# Designing an antibody against gastrotropin

This site on bovine gastrotropin mixes oily side chains, charged groups and exposed backbone across helices, strands and loops. A binder must cover the oily parts without crowding them, while offering partners to any polar groups it shields from water. All structures and binding changes described here are computed, and none is confirmed by measurement.

Target sequence: AFTGKYETESEKNYDEFMKRLGLSSDRIEKGRNFKVISEIQQDGQNFTWSQHYPGGHSISNNFTIGKETEMETVGNKKFKVTVKMEGGKVVVDSANYHHTVEIVDGKLVEVSTFGGVIYERVSKKVA

Starting antibody Fv: VH: QVQLVQSGAEVKKPGASVKVSCKAFGYTFSDYAMHWVRQAPGQGLEWVGWIFDLLGVENYAQKFQGRVTMTRDTSISTAYMELSRLRSDDTAVYYCARLQKHGLAFDIWGQGTMVTVSS VL: DIQMTQSPSSVSASVGDRVTIACRASESISKYLNWYQQRPGKAPQLLIYAASKLQSGVPSRFSGSGSGTDFTLTINSLQPEDFATYYCQQDYVAPLTFGGGTKLEIK

Co-folded model of the target and the binder:
Amino acid sequence: AFTGKYETESEKNYDEFMKRLGLSSDRIEKGRNFKVISEIQQDGQNFTWSQHYPGGHSISNNFTIGKETEMETVGNKKFKVTVKMEGGKVVVDSANYHHTVEIVDGKLVEVSTFGGVIYERVSKKVA
Amino acid sequence: QVQLVQSGAEVKKPGASVKVSCKAFGYTFSDYAMHWVRQAPGQGLEWVGWIFDLLGVENYAQKFQGRVTMTRDTSISTAYMELSRLRSDDTAVYYCARLQKHGLAFDIWGQGTMVTVSS
Amino acid sequence: DIQMTQSPSSVSASVGDRVTIACRASESISKYLNWYQQRPGKAPQLLIYAASKLQSGVPSRFSGSGSGTDFTLTINSLQPEDFATYYCQQDYVAPLTFGGGTKLEIK
Repeated sequence: AFTGKYETESEKNYDEFMKRLGLSSDRIEKGRNFKVISEIQQDGQNFTWSQHYPGGHSISNNFTIGKETEMETVGNKKFKVTVKMEGGKVVVDSANYHHTVEIVDGKLVEVSTFGGVIYERVSKKVA
Repeated sequence: QVQLVQSGAEVKKPGASVKVSCKAFGYTFSDYAMHWVRQAPGQGLEWVGWIFDLLGVENYAQKFQGRVTMTRDTSISTAYMELSRLRSDDTAVYYCARLQKHGLAFDIWGQGTMVTVSS
Repeated sequence: DIQMTQSPSSVSASVGDRVTIACRASESISKYLNWYQQRPGKAPQLLIYAASKLQSGVPSRFSGSGSGTDFTLTINSLQPEDFATYYCQQDYVAPLTFGGGTKLEIK
């Protein structure tokens, strides 16, 4: 259901969300309107989820729904999390961060909550 | 009950390092970030920094860059702050504080650890 | 960095009085302003977050208001346990910064 390659088409609350995370104005400006490529392979409850950023930086994570996994962030930090599936949504909760992903009308919709700010990224399917 | 319990008072000489621990009870440790705040005797509150493992974001106040390291051991629900190259003006009570779930306020505080730096 | 300025630096008041404490940010912080109470020898305690929201367990005599750069903490009908130092703190952007504090003393 999630398998595919997706490219960012729109975002909501990017600036406010990134300020709350503590990113500098310079990094916020450089990342605004990034076209992030999300490459997802789903096999049952097993996922390979890759994110490719402009400039060649990539992150790839493998996880199984319901199983504690060590995942890697953009900053090469690792954290332990159990990814859940709730109501057709992939859900990640970690350290004051709530993230959901779902397919809506063939598009990948990601919603992140941190510091009372809700950030949304919508990506269209490109393959 | 939710609480944060910090390690005991420390007396150090200039140039030394100190590592303060903060053990969490009564909540799921990995669900919340930890902040460190200090208060020099008779003075106000000063934010030292935080660490968020998700997204790879670490922020220390500029005056502590290069001298402070914040770490966590989730297996024992304990956070640590290590401050190196201590100076007499580092004498303060150091508090750990938990980040609020729905904002960035500090909703649970440790009892404080007095660090005294004197020759 | 966003500087937070509190006024007054101290205030004397009696049990039963109404007290207002002001906090000003050097630039707009929307509603991302918190208030803490610190009793002598104790750790701070969260009173108000998001400018006006009362933390669980805090008496209703405490209230907060404001947005942008100007914020107020109001304590209605002071009680003996309210004599403490109060700090505002912005959590809009790191570094997180505190006001200088307002000491509330018994008249």

Residues are numbered sequentially along each chain, not by an antibody scheme. Each variant adds one mutation to the best design so far, called the reference, and is compared with it.

## The light chain and the target helix

Problem: True or false: glutamate in place of light-chain Asp91 would outperform the reference.

Solution: False, the two are predicted to tie, so aspartate stays. Either acid forms a salt bridge with target Arg20 and hydrogen-bonds to it through its own backbone. The extra length seems to add nothing.

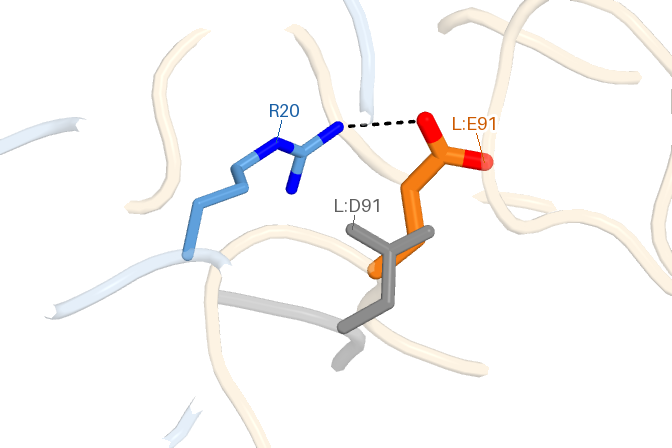
Glutamate (orange) in place of light-chain Asp91 (gray), with target Arg20 (blue). Each close-up shows one of several predicted models, with close polar atoms joined by dashes; some don't hold up in repeat predictions, and the text doesn't count them.

## The first and second heavy-chain loops

Problem: What is the verdict on glutamate in place of heavy-chain Asp31?

Solution: Favourable: predicted binding improves slightly, and this variant becomes the reference. Glutamate keeps the backbone hydrogen bond with target Asn96 and adds one with target Ala95, which heavy-chain Ala33 and Phe52 now touch. This closer fit may outweigh the repulsion from lying against target Asp93.

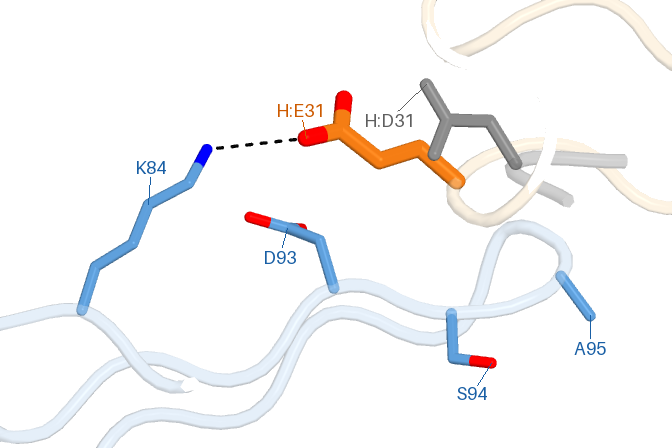
Glutamate in place of heavy-chain Asp31, with target Asp93, Ser94 and Ala95.

Problem: Does methionine in place of heavy-chain Leu54 hurt or help binding?

Solution: It helps slightly in the prediction and is carried forward. Leucine rests against target Phe79, Ser94 and Tyr97. Methionine keeps the aromatic neighbours, trades the serine for target Val92, and gains a backbone hydrogen bond to target Thr73. Its flexible, unbranched chain may settle more easily here.

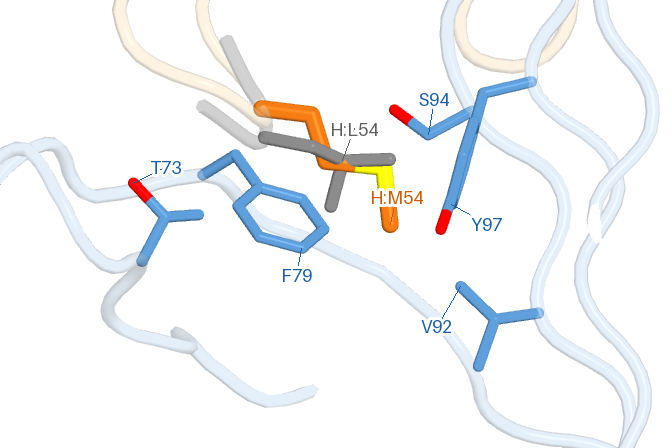
Methionine in place of heavy-chain Leu54, with target Thr73, Phe79, Val92 and Tyr97.

Problem: What is the net effect of leucine in place of heavy-chain Glu58?

Solution: Probably a loss in predicted binding, so glutamate stays. The salt bridge to target Lys77 disappears, and leucine finds no lasting partner. New contacts made by heavy-chain Phe52 and Leu55 apparently fail to make up for the charge pair.

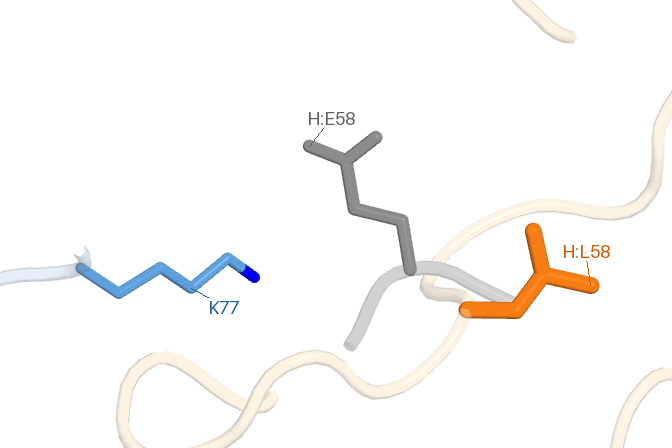
Leucine in place of heavy-chain Glu58, with target Lys77.

Problem: What is the expected outcome of glutamate in place of heavy-chain Gly56?

Solution: Much stronger predicted binding, making this variant the reference. Glycine only grazes the target. Glutamate lies against target Thr73 and hydrogen-bonds to it and to the backbone of target Val74 and Gly75. A carboxylate suits hydroxyl and backbone NH donors, which plausibly explains the gain. The antibody also shifts, bringing heavy-chain Ser30 to target Phe79 and Lys80.

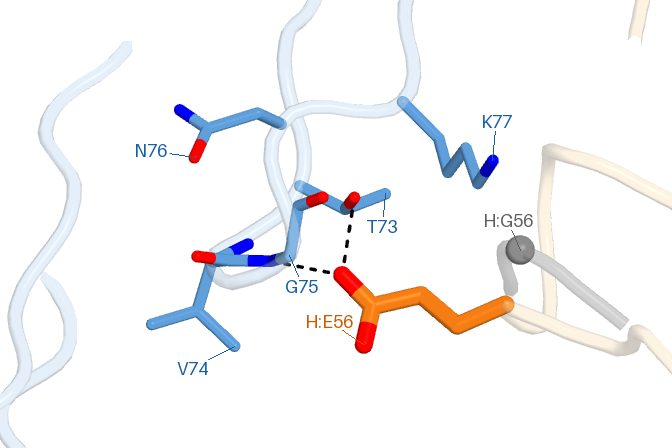
Glutamate in place of heavy-chain Gly56, with target Thr73, Val74 and Gly75.

Problem: Does valine in place of heavy-chain Leu55 loosen the hold on the target?

Solution: Yes, the modelled hold weakens, and leucine is kept. Leucine reaches target Phe17, Leu21, Tyr97 and Phe114, whereas valine misses the phenylalanines, probably leaving this hydrophobic pocket underfilled. Heavy-chain Glu56 also exchanges its bond to target Thr73 for a salt bridge with target Arg27.

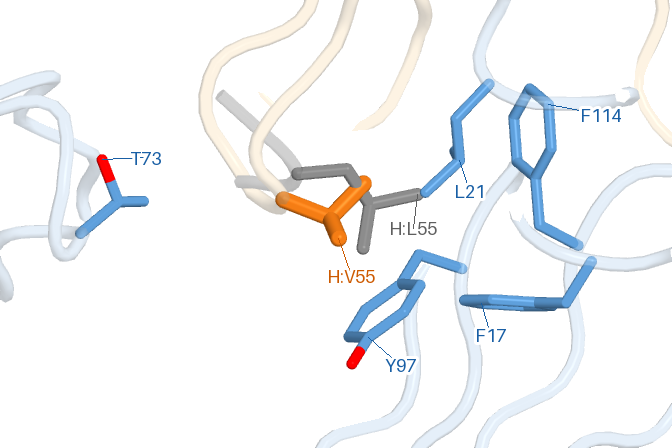
Valine in place of heavy-chain Leu55, with target Phe17, Leu21, Tyr97 and Phe114.

## Heavy-chain contacts at the end of the helix

Problem: True or false: glutamine in place of heavy-chain Leu104 would bind better than the reference.

Solution: False, it is predicted to underperform and is dropped. Leucine leans on target Arg20 and Gly115, while glutamine makes no stable contact. Arginine's hydrocarbon stem and the bare surface of glycine may favor a nonpolar neighbour.

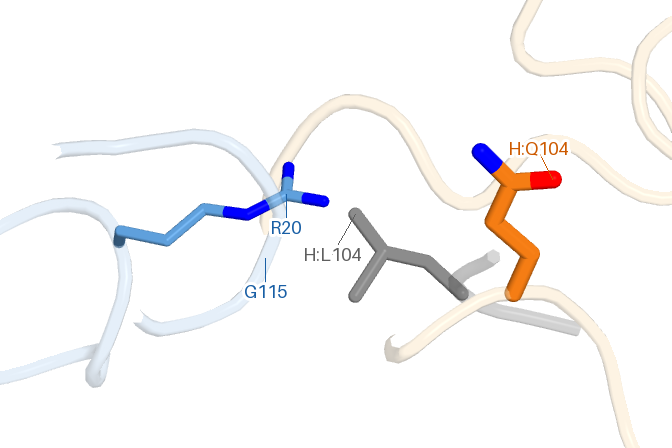
Glutamine in place of heavy-chain Leu104, with target Arg20 and Gly115.

Problem: What is the verdict on methionine in place of heavy-chain Asn59?

Solution: Neutral: computed binding is about the same, and the reference stands. Both residues touch target Gly22. Methionine gives up a hydrogen bond to the backbone of target Leu21 for contact with target Leu23, seemingly an even trade.

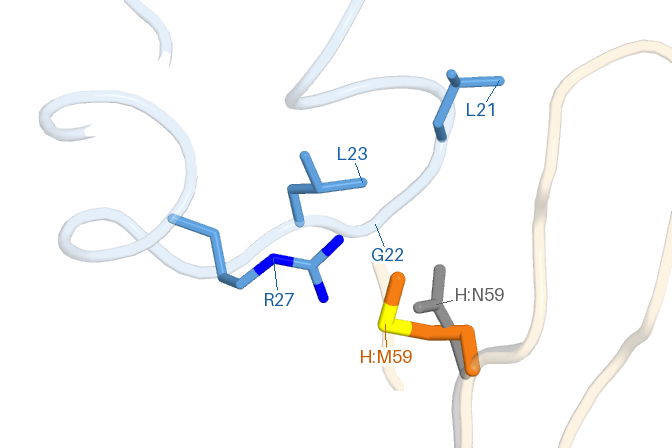
Methionine in place of heavy-chain Asn59, with target Leu21, Gly22 and Leu23.

## The tip of the second heavy-chain loop

Problem: Does threonine in place of heavy-chain Glu56 hurt or help?

Solution: It hurts predicted binding greatly, so glutamate remains. Threonine still hydrogen-bonds to target Thr73 and Gly75 but merely touches target Val74. The antibody moves, and heavy-chain Ser30 leaves target Phe79 and Lys80. A short, neutral hydroxyl apparently cannot support the same arrangement as the longer carboxylate.

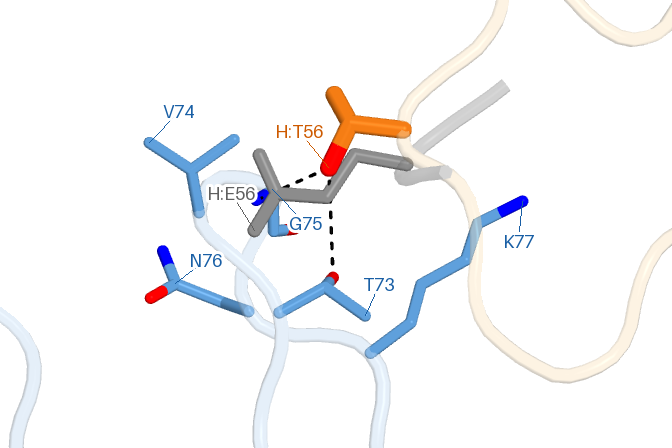
Threonine in place of heavy-chain Glu56, with target Thr73, Val74 and Gly75.

Problem: What is the net effect of tryptophan in place of heavy-chain Leu55?

Solution: A large loss in modelled binding, so leucine stays. Tryptophan reaches target Met18 and Tyr119 and hydrogen-bonds to target Tyr97, but loses target Phe114. The antibody is displaced, again pulling heavy-chain Ser30 from its partners. The ring may be too bulky to fit without disturbing the surrounding interface.

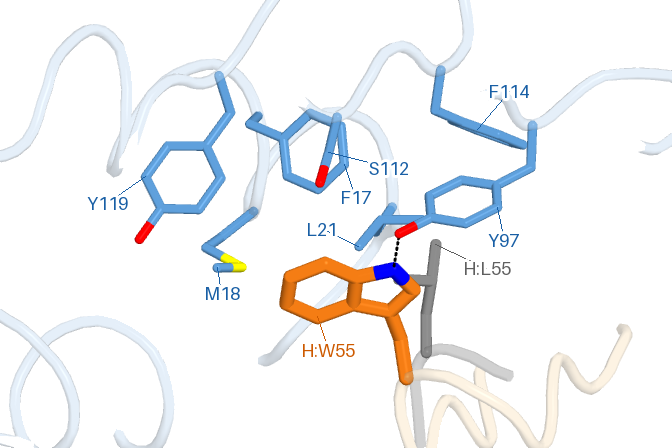
Tryptophan in place of heavy-chain Leu55, with target Met18, Tyr97, Phe114 and Tyr119.

Problem: What outcome is expected from leucine in place of heavy-chain Glu56?

Solution: Much weaker predicted binding, and the mutation is discarded. Leucine sits against target Thr73, Val74 and Lys77, but its side chain cannot form glutamate's hydrogen bonds. Together with the threonine result, this suggests that the spot needs both reach and a strong hydrogen-bond acceptor.

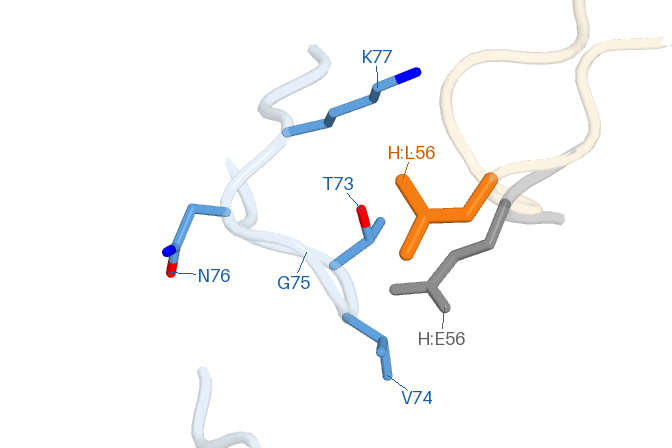
Leucine in place of heavy-chain Glu56, with target Thr73, Val74 and Lys77.

## Around target Ala95 and the light-chain edge

Problem: Does histidine in place of heavy-chain Ala33 reduce the hold on the target?

Solution: Yes, the predicted hold falls sharply, and alanine is kept. Histidine preserves the backbone hydrogen bond to target Asn96, presses against that residue and target Ala95, and bonds to the latter's backbone. However, heavy-chain Ser30 loses target Phe79 and Lys80, and heavy-chain Glu31 loses target Ser94. The larger side chain may push its own loop out of position.

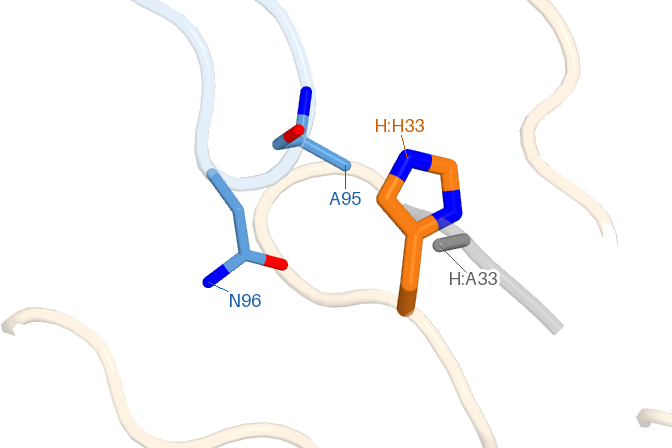
Histidine in place of heavy-chain Ala33, with target Ala95 and Asn96.

Problem: True or false: glycine in place of heavy-chain His102 would outperform the reference.

Solution: False, the prediction is a tie, and histidine stays. Histidine has no consistent partner in the reference, so removing it probably costs little. Glycine gains a backbone hydrogen bond with target Ala95, perhaps offset by losses elsewhere, including the contact between heavy-chain Leu55 and target Phe17.

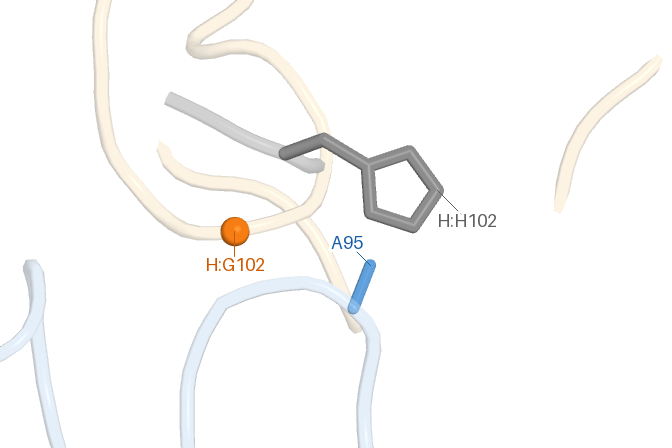
Glycine in place of heavy-chain His102, with target Ala95.

Problem: What is the verdict on tryptophan in place of light-chain Tyr32?

Solution: Neutral, with predicted binding about level and the reference unchanged. Tyrosine lies along target Arg20 and hydrogen-bonds to it, while tryptophan hardly reaches it. The contacts do not explain why this loss is tolerated.

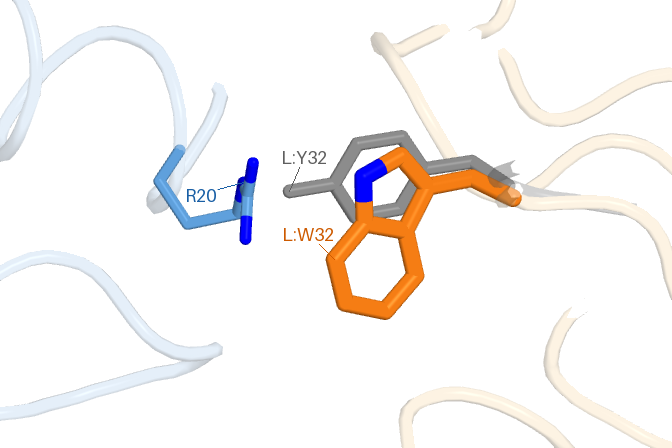
Tryptophan in place of light-chain Tyr32, with target Arg20.

Problem: Does asparagine in place of heavy-chain Lys101 hurt or help?

Solution: It hurts computed binding slightly, so lysine remains. Both residues touch target Ala95, leaving no clear local explanation. The cost may be indirect, since heavy-chain Ser30, Asp53 and Leu55 lose contact with target Phe79, Lys77 and Phe17, respectively.

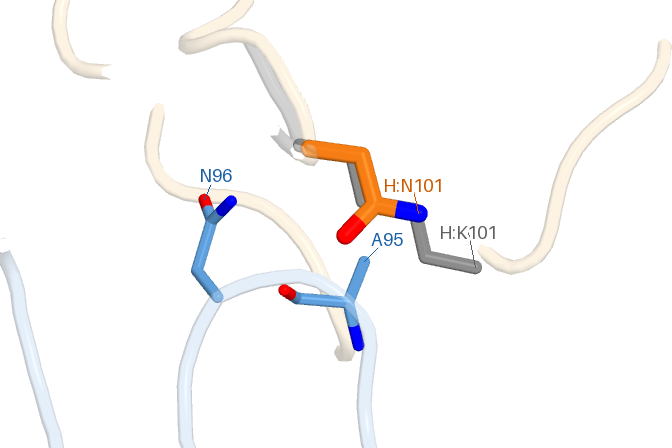
Asparagine in place of heavy-chain Lys101, with target Ala95 and Asn96.

Problem: What is the net effect of leucine in place of light-chain Ala94?

Solution: A slight loss in predicted binding, so alanine stays. Leucine settles against target Gly22, which alanine only brushes. Meanwhile heavy-chain Leu55 loses target Phe17, and heavy-chain Glu56 loses its bond to target Val74, which may outweigh the added contact.

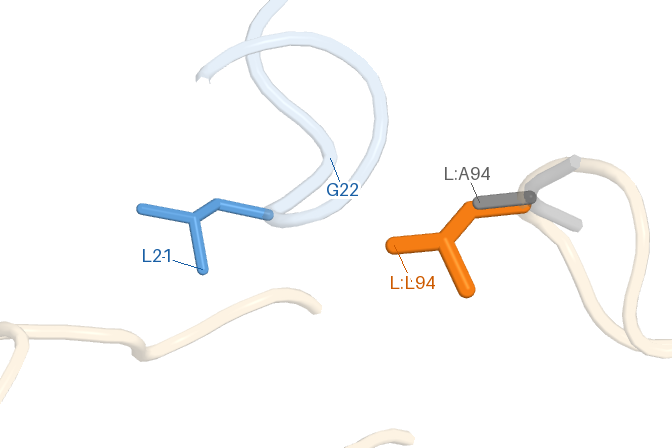
Leucine in place of light-chain Ala94, with target Leu21 and Gly22.

## The whole interface

The best design carries three heavy-chain mutations: glutamate in place of Asp31, methionine in place of Leu54 and glutamate in place of Gly56. It is predicted to bind far better than the starting antibody, and its interface is modelled with confidence.

Final sequences: VH: QVQLVQSGAEVKKPGASVKVSCKAFGYTFSEYAMHWVRQAPGQGLEWVGWIFDMLEVENYAQKFQGRVTMTRDTSISTAYMELSRLRSDDTAVYYCARLQKHGLAFDIWGQGTMVTVSS VL: DIQMTQSPSSVSASVGDRVTIACRASESISKYLNWYQQRPGKAPQLLIYAASKLQSGVPSRFSGSGSGTDFTLTINSLQPEDFATYYCQQDYVAPLTFGGGTKLEIK

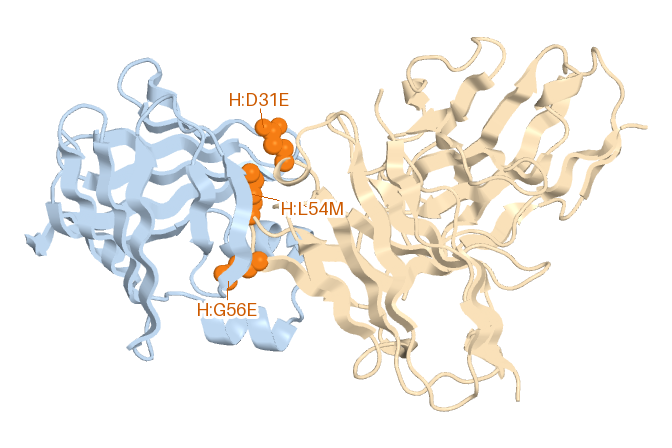
The final complex, with the target pale blue, the antibody pale orange and the mutated side chains as orange spheres.

The predictions favor, above all, glutamate at heavy-chain position 56, bonded to target Thr73 and the backbone of target Val74 and Gly75. Beside it, they favor a medium-sized hydrophobic residue, heavy-chain Leu55, among target Phe17, Leu21, Tyr97 and Phe114. Heavy-chain Met54 and Glu31 bring smaller gains.

They also favor keeping heavy-chain position 33 small beside target Asn96, heavy-chain position 104 nonpolar against target Arg20 and Gly115, and probably heavy-chain position 58 acidic opposite target Lys77. Heavy-chain positions 59 and 102 and light-chain positions 32 and 91 tolerate the mutations tried, without benefit.

On this computed evidence, the main changes to avoid in the heavy chain are a short or oily residue at 56, a smaller or much larger one at 55, a polar one at 104, and bulk at 33. Extra local contacts seem not to pay when they disturb the fit of the first and second heavy-chain loops.